# Mutations in a minibinder against ribonuclease P protein component 3

The target is ribonuclease P protein component 3.

Target sequence: MYEAVYAHPDGDSTVARHALTAADSEYDGIVVRNHGDEQADYDADAISDAYGVDVAAGIEVRADDPSRASGFVGNYRSDRTVVVVHGGDRRINRFAVEQPTVDVLAHPMRDDGDFNHVLANAAADNGVRVEFDFGPVLRASGGSRVRAIKELRKLRELVENAGAPFVVSASPSTHLQIRAPRDIIAVGETIGFDADTVREGLTEWGQIVERNRERQSGAVIEPGVRLEDDADDAE

Starting binder sequence: QDDLLDRNNDDAFDDEEERRRRFFDGLANSEEFLEELLRFIERGGDPGFDVEDVRLALRLNRLLRRLYDQ

Predicted structure:
Amino acid sequence: MYEAVYAHPDGDSTVARHALTAADSEYDGIVVRNHGDEQADYDADAISDAYGVDVAAGIEVRADDPSRASGFVGNYRSDRTVVVVHGGDRRINRFAVEQPTVDVLAHPMRDDGDFNHVLANAAADNGVRVEFDFGPVLRASGGSRVRAIKELRKLRELVENAGAPFVVSASPSTHLQIRAPRDIIAVGETIGFDADTVREGLTEWGQIVERNRERQSGAVIEPGVRLEDDADDAE
Amino acid sequence: QDDLLDRNNDDAFDDEEERRRRFFDGLANSEEFLEELLRFIERGGDPGFDVEDVRLALRLNRLLRRLYDQ
């Protein structure tokens, strides 16, 4: 199981501090999901060797319009293992679920995001994971928490009905916001998720990492696409 | 290992105590608000929230308090 984190300067904790806490919480790895304008500076191999946890390079693309978002996705695709698009805007949500090169659409209901069954079907068709973001449920209070529960319950229905792929995250921006998998599962069950669904969503981050590393290693990628510098019939 | 943590770290002890205080204050404020919402619904009011979402939020508050105490 993996967690996807905002590290310094996008969060308050360093990548190393997130990795240490994730290892102590029995995670197998983390994804560094910093926004493009808040990139972290870290040595992933040194951190992974020190704490025995995988550290995957990621990005959360944040842009005001689909054309800029497309440009950023294209720029990061080869240099990042995991490409996340910051959701919550109607046009960005649509762009993201239509792009097979996008791994995850983050929190599509945030900021009155217009996410519906058409977009959930497109996510299923293109293999774009929809994020269930438990951050607001865990950390908001009063009416904001009630609204976060409503939004997650609606998003779950859309994802289930479409058969769309999904991830789960607590979206930690400090190491103190990392919760053990069993605690996230208990939170999900309390608000109407199946335990196996939450576990699957926590596992999917690692499946994305494994698949994308295989593709970037110079192995045969998606049918009809080959790297120019591959050796003939490289396995 | 400590060298990997030095990069730009805050004072973790001060942050933890402040975080604990804010966590419990947040739970208390949410509980009072949610209980007021349920009383308002019981009187026939319409708070603009689904009663089931309010009940789930109360159950979640109880869980989060229990998890923090462990």

All structures and binding outcomes described here are computed, not measured.

## p.Arg19Tyr and p.Asp53Asn

Per the model, p.Arg19Tyr with p.Asp53Asn probably enhances recognition of the target. In binder helix 2, Tyr19 rests on target Leu176 as arginine did, and its ring may suit that nonpolar neighbor better. In helix 3, Asn53 stays against target Lys150 and replaces a salt bridge to Arg153 with a hydrogen bond. Binder Arg59 and Tyr68 also gain contact with target Thr190 and Arg179, respectively. Neither mutation can be credited alone, and this candidate becomes the template, the design on which further mutations are made.

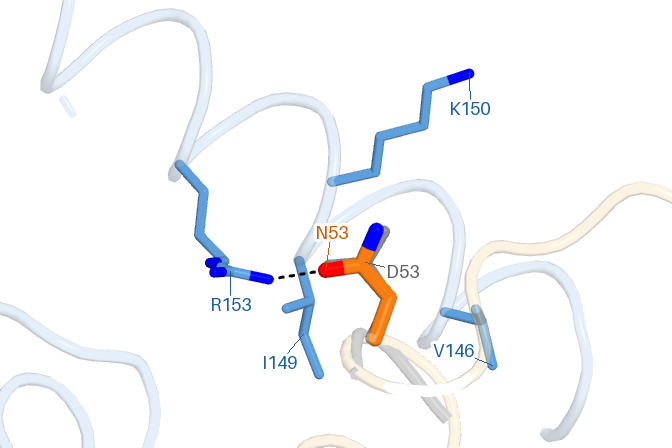
Close-up of p.Asp53Asn, with the old side chain in gray, the new one in orange, and target Val146, Ile149, Lys150 and Arg153 in blue. Each close-up shows one of several predicted models, with close polar atoms joined by dashes; the text goes by what most predictions agree on, which may be fewer bonds.

## p.Phe33Glu and p.Glu52Gln

Computationally, the binder carrying p.Phe33Glu and p.Glu52Gln binds comparably to the template. Phe33 in helix 2 lies against target Gly142, whereas glutamate only grazes that loop. Gln52 in helix 3 gives up the salt bridge to target Arg153, while binder Ala57 gains contact with Arg145. Neither the ring nor the salt bridge appears essential. The template is retained.

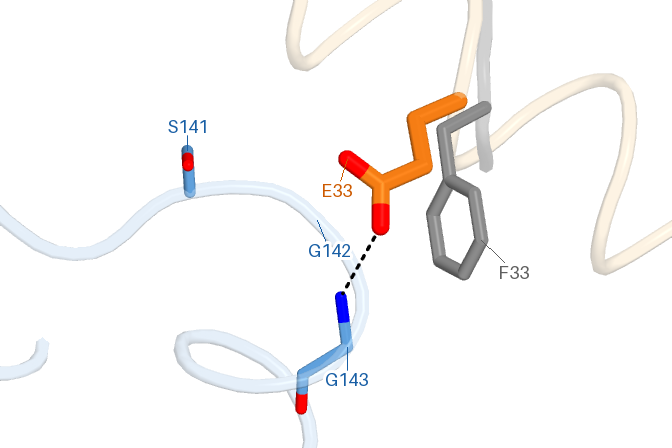
Binder p.Phe33Glu beside target Ser141, Gly142 and Gly143.

## p.Phe49Leu and p.Leu56Met

Predicted affinity following p.Phe49Leu and p.Leu56Met is essentially unchanged. In the binder loop, Leu49 keeps contact with target Val146 but no longer reaches Gly143. Met56 in helix 3 preserves the contacts with target Ile149 and Arg153 and extends to Ile191. Both replacements remain hydrophobic, which may explain the tolerance. Neither is carried forward.

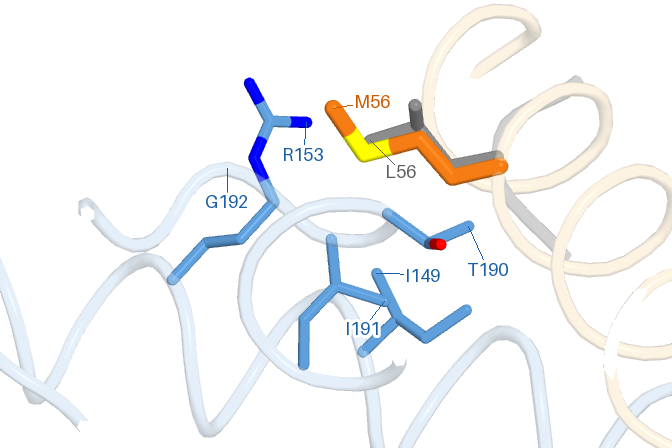
Binder p.Leu56Met among target Ile149, Arg153, Thr190 and Ile191.

## p.Phe23Leu and p.Leu56Glu

The model indicates that p.Phe23Leu with p.Leu56Glu probably impairs recognition severely. Leu23 in helix 2 loses phenylalanine's marginal contact with target Leu138 and Arg139. Glu56 forms a salt bridge with target Arg153 but also brings a charge against Ile149 and Ile191. Removing water from that carboxylate plausibly costs more than the bridge returns, although position 23 may contribute. The candidate is set aside.

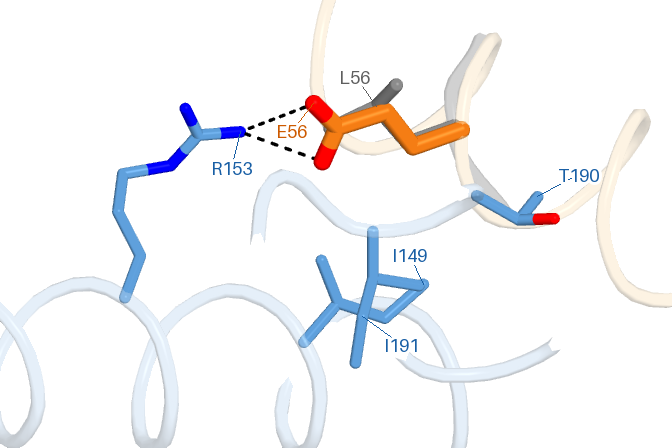
Binder p.Leu56Glu with target Ile149, Arg153, Thr190 and Ile191.

## p.Leu5Ser and p.Leu60Phe

Computationally, the binder carrying p.Leu5Ser and p.Leu60Phe binds far less favorably than the template. Ser5 in helix 1 loses leucine's packing against target Ala16 and Tyr51. In helix 3, Phe60 keeps the contacts with target Val137, Val187 and Thr190 and adds Leu138 and Arg145, but binder Val54 and Arg59 lose their contacts. The ring may be too bulky and displace the helix, though the loss at position 5 could also matter. The template stands.

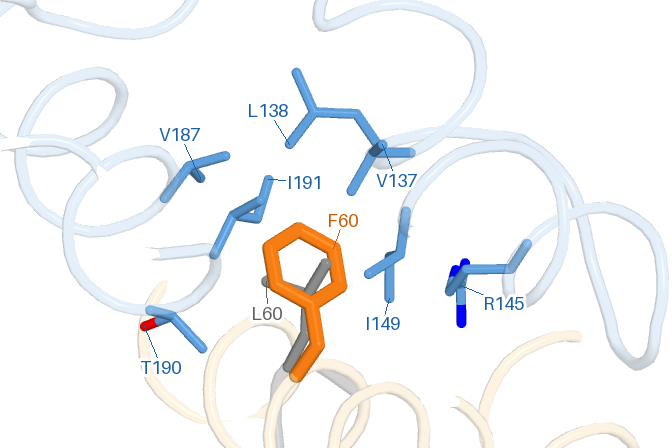
Binder p.Leu60Phe among target Val137, Leu138, Arg145, Val187 and Thr190.

## p.Leu5Val and p.Asn9Thr

Modelled affinity after p.Leu5Val and p.Asn9Thr stays about the same. Val5 sits against target Ala16, Arg17 and Leu20, and its backbone hydrogen-bonds to Tyr51. Thr9, in a binder loop, loses a faint contact with target Arg17. A smaller hydrophobic residue thus seems adequate at position 5. The template is unchanged.

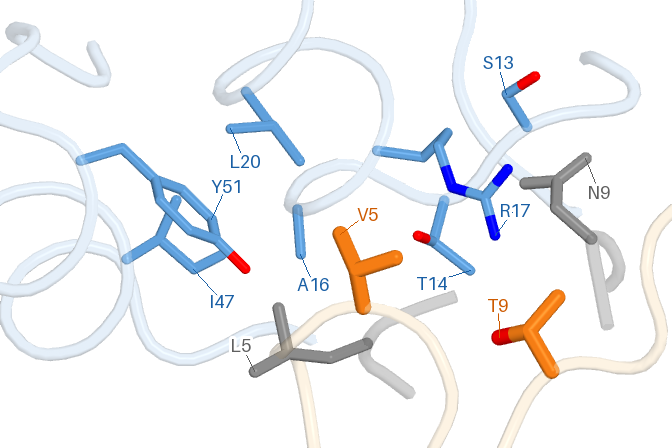
Binder p.Leu5Val and p.Asn9Thr near target Ala16, Arg17, Leu20 and Tyr51.

## p.Asn8Lys, p.Tyr19Phe, p.Phe33Tyr and p.Leu67Ile

Per the model, combining p.Asn8Lys, p.Tyr19Phe, p.Phe33Tyr and p.Leu67Ile probably leaves recognition intact. Position 8 in helix 1 has no stable target contact in either form. Phe19 stays on target Leu176 and adds Gln177, Tyr33 stays on Gly142, and Ile67 in helix 3 stays on Asp183. The contacting residues keep their chemical character, consistent with the neutral result. The candidate is not adopted.

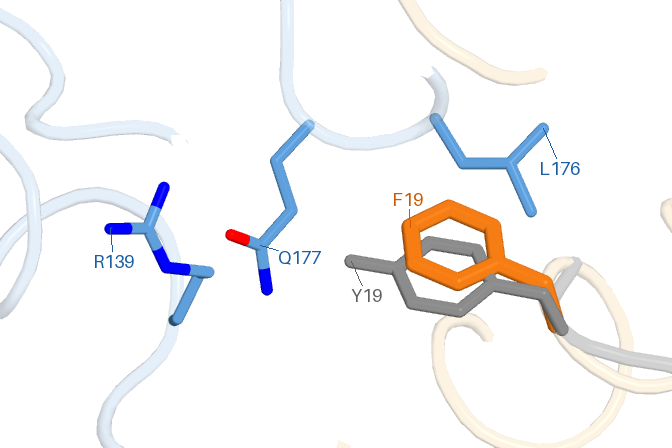
Binder p.Tyr19Phe beside target Arg139, Leu176 and Gln177.

## p.Asp2Leu, p.Asn9Ser, p.Tyr19Val and p.Phe33Ser

In the computation, the binder carrying p.Asp2Leu, p.Asn9Ser, p.Tyr19Val and p.Phe33Ser binds much less favorably than the template. The pose shifts, with Leu2 in helix 1 newly meeting target Ala16, Arg17 and Tyr51, and Ser9 hydrogen-bonding to target His8. Val19 still touches target Leu176, but Ser33 leaves Gly142. The new contacts near the binder's amino terminus may favor a poorer placement, though no single cause is isolated. The template is kept.

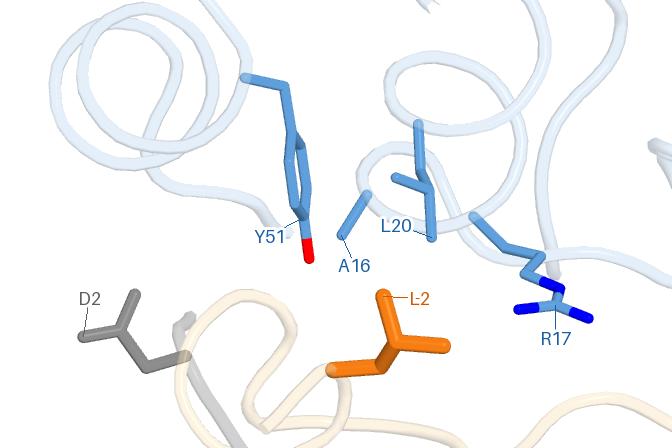
Binder p.Asp2Leu near target Ala16, Arg17, Leu20 and Tyr51, with the old binder laid onto the new pose.

## p.Leu4His and p.Leu64Gln

Predicted affinity following p.Leu4His and p.Leu64Gln turns out lower. Position 4 in helix 1 goes from no stable contact to brushing target Ala16. Gln64 in helix 3 remains against target Leu138 and adds hydrogen bonds to its backbone and to Arg145. These bonds may merely replace bonds to water, and so fail to offset the loss of leucine's nonpolar surface. Both mutations are dropped.

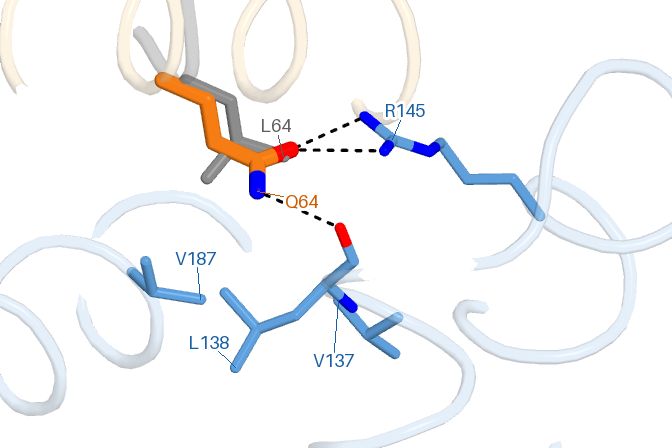
Binder p.Leu64Gln with target Val137, Leu138, Arg145 and Val187.

## p.Asn29Ala, p.Ser30Asp, p.Phe33Tyr and p.Asp50Glu

According to the model, p.Asn29Ala, p.Ser30Asp, p.Phe33Tyr and p.Asp50Glu together probably enhance recognition. Asp30 in helix 2 retains serine's contact with target Ser141 and hydrogen bond to the Gly142 backbone. It adds a salt bridge to target Arg145, which loses its hydrogen bond to binder Asn61. Tyr33 remains on Gly142, and binder positions 29 and 50 make no stable target contact. The salt bridge is a plausible source of the gain, but it is not tested alone. This candidate becomes the template.

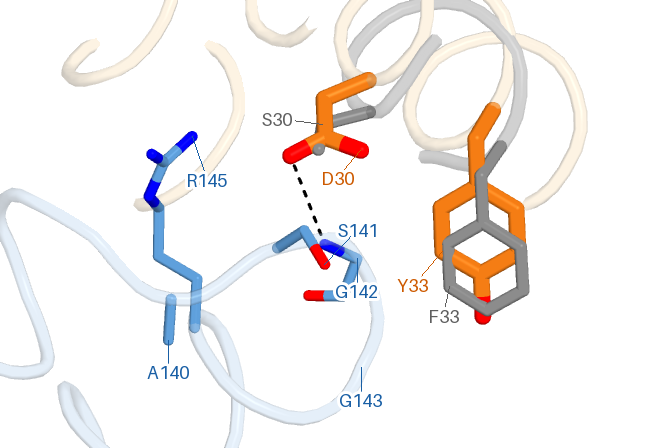
Binder p.Ser30Asp and p.Phe33Tyr beside target Ser141, Gly142, Gly143 and Arg145.

## p.Tyr33Phe and p.Leu60Gly

Computationally, the binder carrying p.Tyr33Phe and p.Leu60Gly compares very unfavorably with the template. Phe33 preserves the contact with target Gly142, as in earlier templates. Gly60, however, loses target Val137 and Val187 and only skims Thr190. Glycine likely leaves this hydrophobic site unfilled and may destabilize helix 3. Together with the phenylalanine candidate, this suggests a narrow size preference at position 60. The template stands.

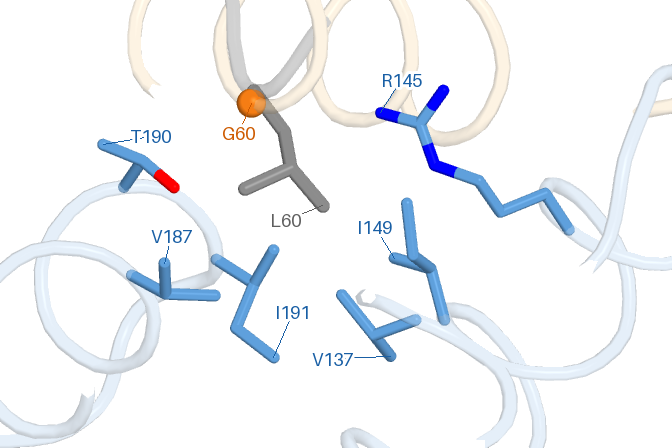
Binder p.Leu60Gly with target Val137, Val187, Thr190 and Ile191.

## p.Asp30Tyr, p.Phe49Met, p.Glu52Asp and p.Leu56Lys

Expected affinity following p.Asp30Tyr, p.Phe49Met, p.Glu52Asp and p.Leu56Lys is far lower. Tyr30 still touches the target loop but forfeits the Gly142 hydrogen bond and Arg145 salt bridge. Met49 keeps target Val146 while losing Gly143, and Asp52 keeps the salt bridge to Arg153. Lys56 occupies leucine's site against target Ile149 and Ile191, with its positive charge close to Arg153. The changes at positions 30 and 56 are the likeliest causes, and either charge at 56 has now accompanied a large loss. The candidate is discarded.

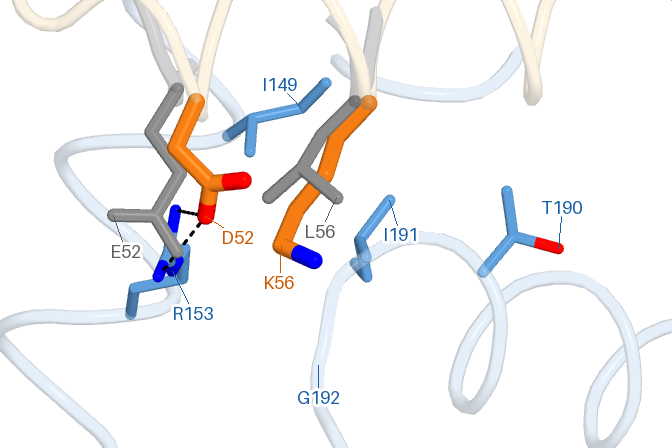
Binder p.Leu56Lys and p.Glu52Asp near target Ile149, Arg153 and Ile191.

## p.Asp10Tyr and p.Leu60Arg

Per the model, p.Asp10Tyr with p.Leu60Arg probably impairs recognition severely. No reliable placement of the binder emerges, so new contacts cannot be assigned. In the template, Asp10 of helix 2 only grazes target Asp12 and Thr14, whereas Leu60 sits against Val137 and Val187. A long, charged side chain at that nonpolar site is the more likely problem. The template is retained.

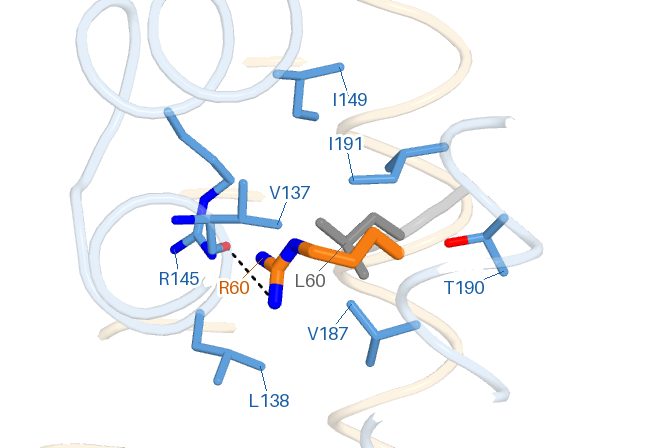
Binder p.Leu60Arg with target Val137, Leu138, Arg145 and Val187.

## p.Ala12Asn and p.Phe13Ile

The binder carrying p.Ala12Asn and p.Phe13Ile is computed to bind about as well as the template. Both helix 2 positions lose their contacts: Ala12 with target Asp12, and Phe13 with target Asp12, Thr174 and Leu176. This end of the helix therefore seems to contribute little. Neither mutation is kept.

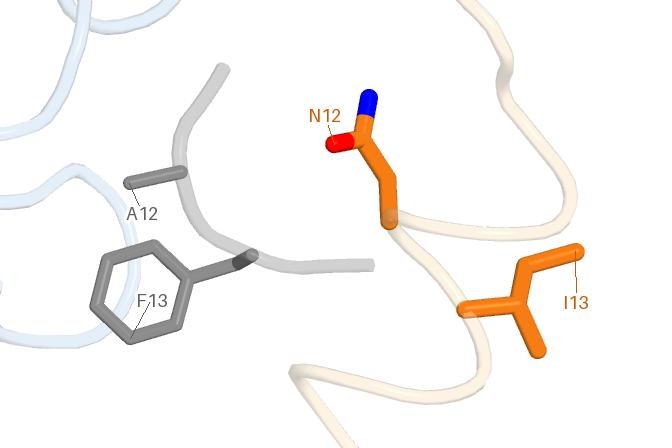
Binder p.Phe13Ile and p.Ala12Asn, with the old binder laid onto the new pose and no target residue close enough to draw.

## p.Phe24Leu and p.Leu67Ile

Predicted affinity following p.Phe24Leu and p.Leu67Ile turns out higher. Position 24 in helix 2 has no stable target contact before or after, and Ile67 rests on target Asp183 as leucine did. Binder Tyr19 loses a hydrogen bond to target Gln177, and binder Ala57 loses contact with Val146. The contacts do not explain the gain, and p.Leu67Ile also appeared in an earlier neutral candidate. This candidate becomes the template.

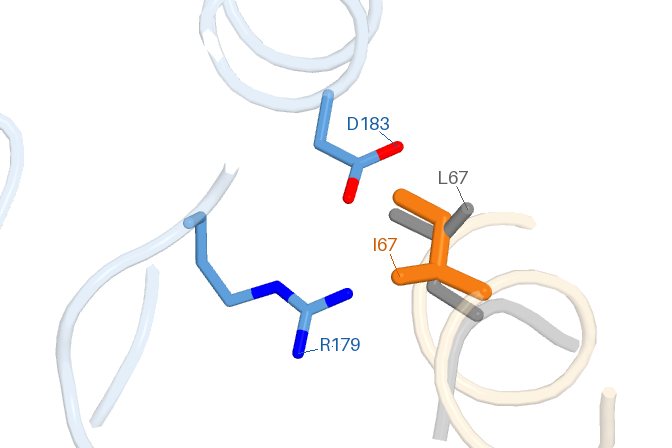
Binder p.Leu67Ile beside target Arg179 and Asp183.

## p.Tyr19Phe, p.Phe49Leu, p.Ala57Glu and p.Arg59Pro

In the model, p.Tyr19Phe, p.Phe49Leu, p.Ala57Glu and p.Arg59Pro together probably impair recognition greatly. Position 19 moves from target Leu176 to Arg139, Leu49 loses Gly143 and Val146, and binder Asp30 and Tyr33 lose their contacts with the Ser141–Gly142 loop. In helix 3, Glu57 only brushes target Val146, while Pro59 presses on Thr190. Because Phe19 and Leu49 were tolerated earlier, suspicion falls on a helix distorted by proline or on the charge of Glu57 near a nonpolar surface. The template stands.

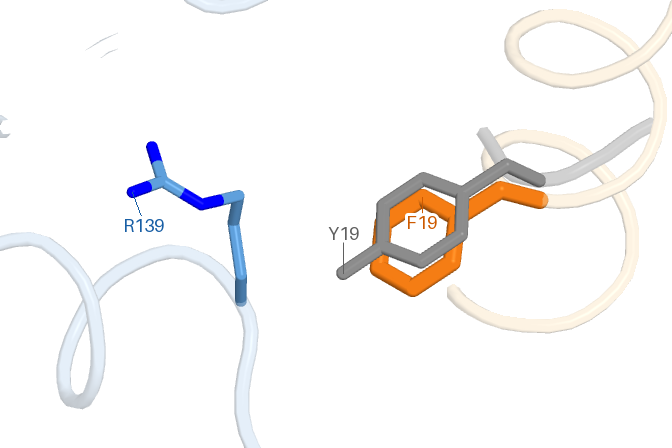
Binder p.Tyr19Phe near target Arg139, with the old binder laid onto the new pose.

## The resulting design

The best design is the template obtained with p.Phe24Leu and p.Leu67Ile, which also carries p.Arg19Tyr, p.Asn29Ala, p.Ser30Asp, p.Phe33Tyr, p.Asp50Glu and p.Asp53Asn. It is predicted to bind far better than the starting binder, and its interface is modelled with confidence.

Final binder sequence: QDDLLDRNNDDAFDDEEEYRRRFLDGLAADEEYLEELLRFIERGGDPGFEVENVRLALRLNRLLRRIYDQ

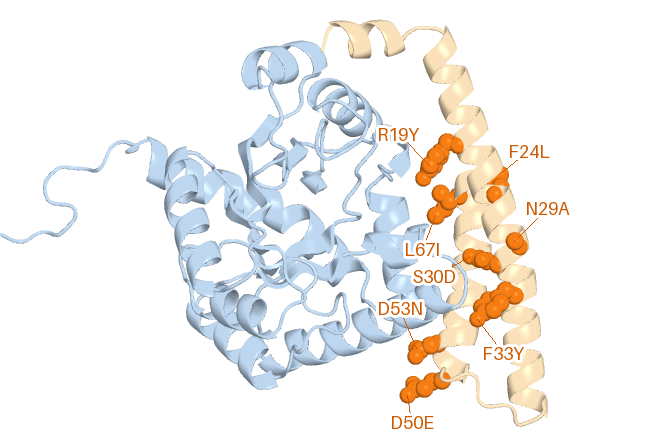
The final complex, with the target in pale blue, the binder in pale orange, and side chains that differ from the start as orange spheres.

## What the predictions favor for this target

The predictions favor an intact binder helix 3 presenting medium-sized hydrophobic side chains. Leu56 meets target Ile149 and Arg153, Leu60 meets Val137 and Val187, Leu63 meets Ala186 and Val187, and Leu64 meets Leu138. Position 56 also accepts methionine, whereas every candidate that replaces Leu60 fares far worse. Farther along, binder Ile67 and Tyr68 rest on target Asp183 and Arg179.

Around this core, the favored design places acidic or polar groups against target arginines. Binder Asp30 engages target Arg145 and the Gly142 backbone, and binder Glu52 and Asn53 engage Arg153, although the Glu52 salt bridge appears dispensable. An aromatic residue at binder position 19 suits target Leu176, and a hydrophobic one at 49 suits Val146. Binder positions 12, 13 and 33 seem more permissive.

Since mutations are always tested in combination, the features to avoid are inferred: either charge at binder position 56; glycine, a bulky ring or arginine at 60; a polar residue at 64; loss of the polar bonds at 30; and proline within helix 3. Added hydrogen bonds or salt bridges do not appear to compensate for giving up the hydrophobic core.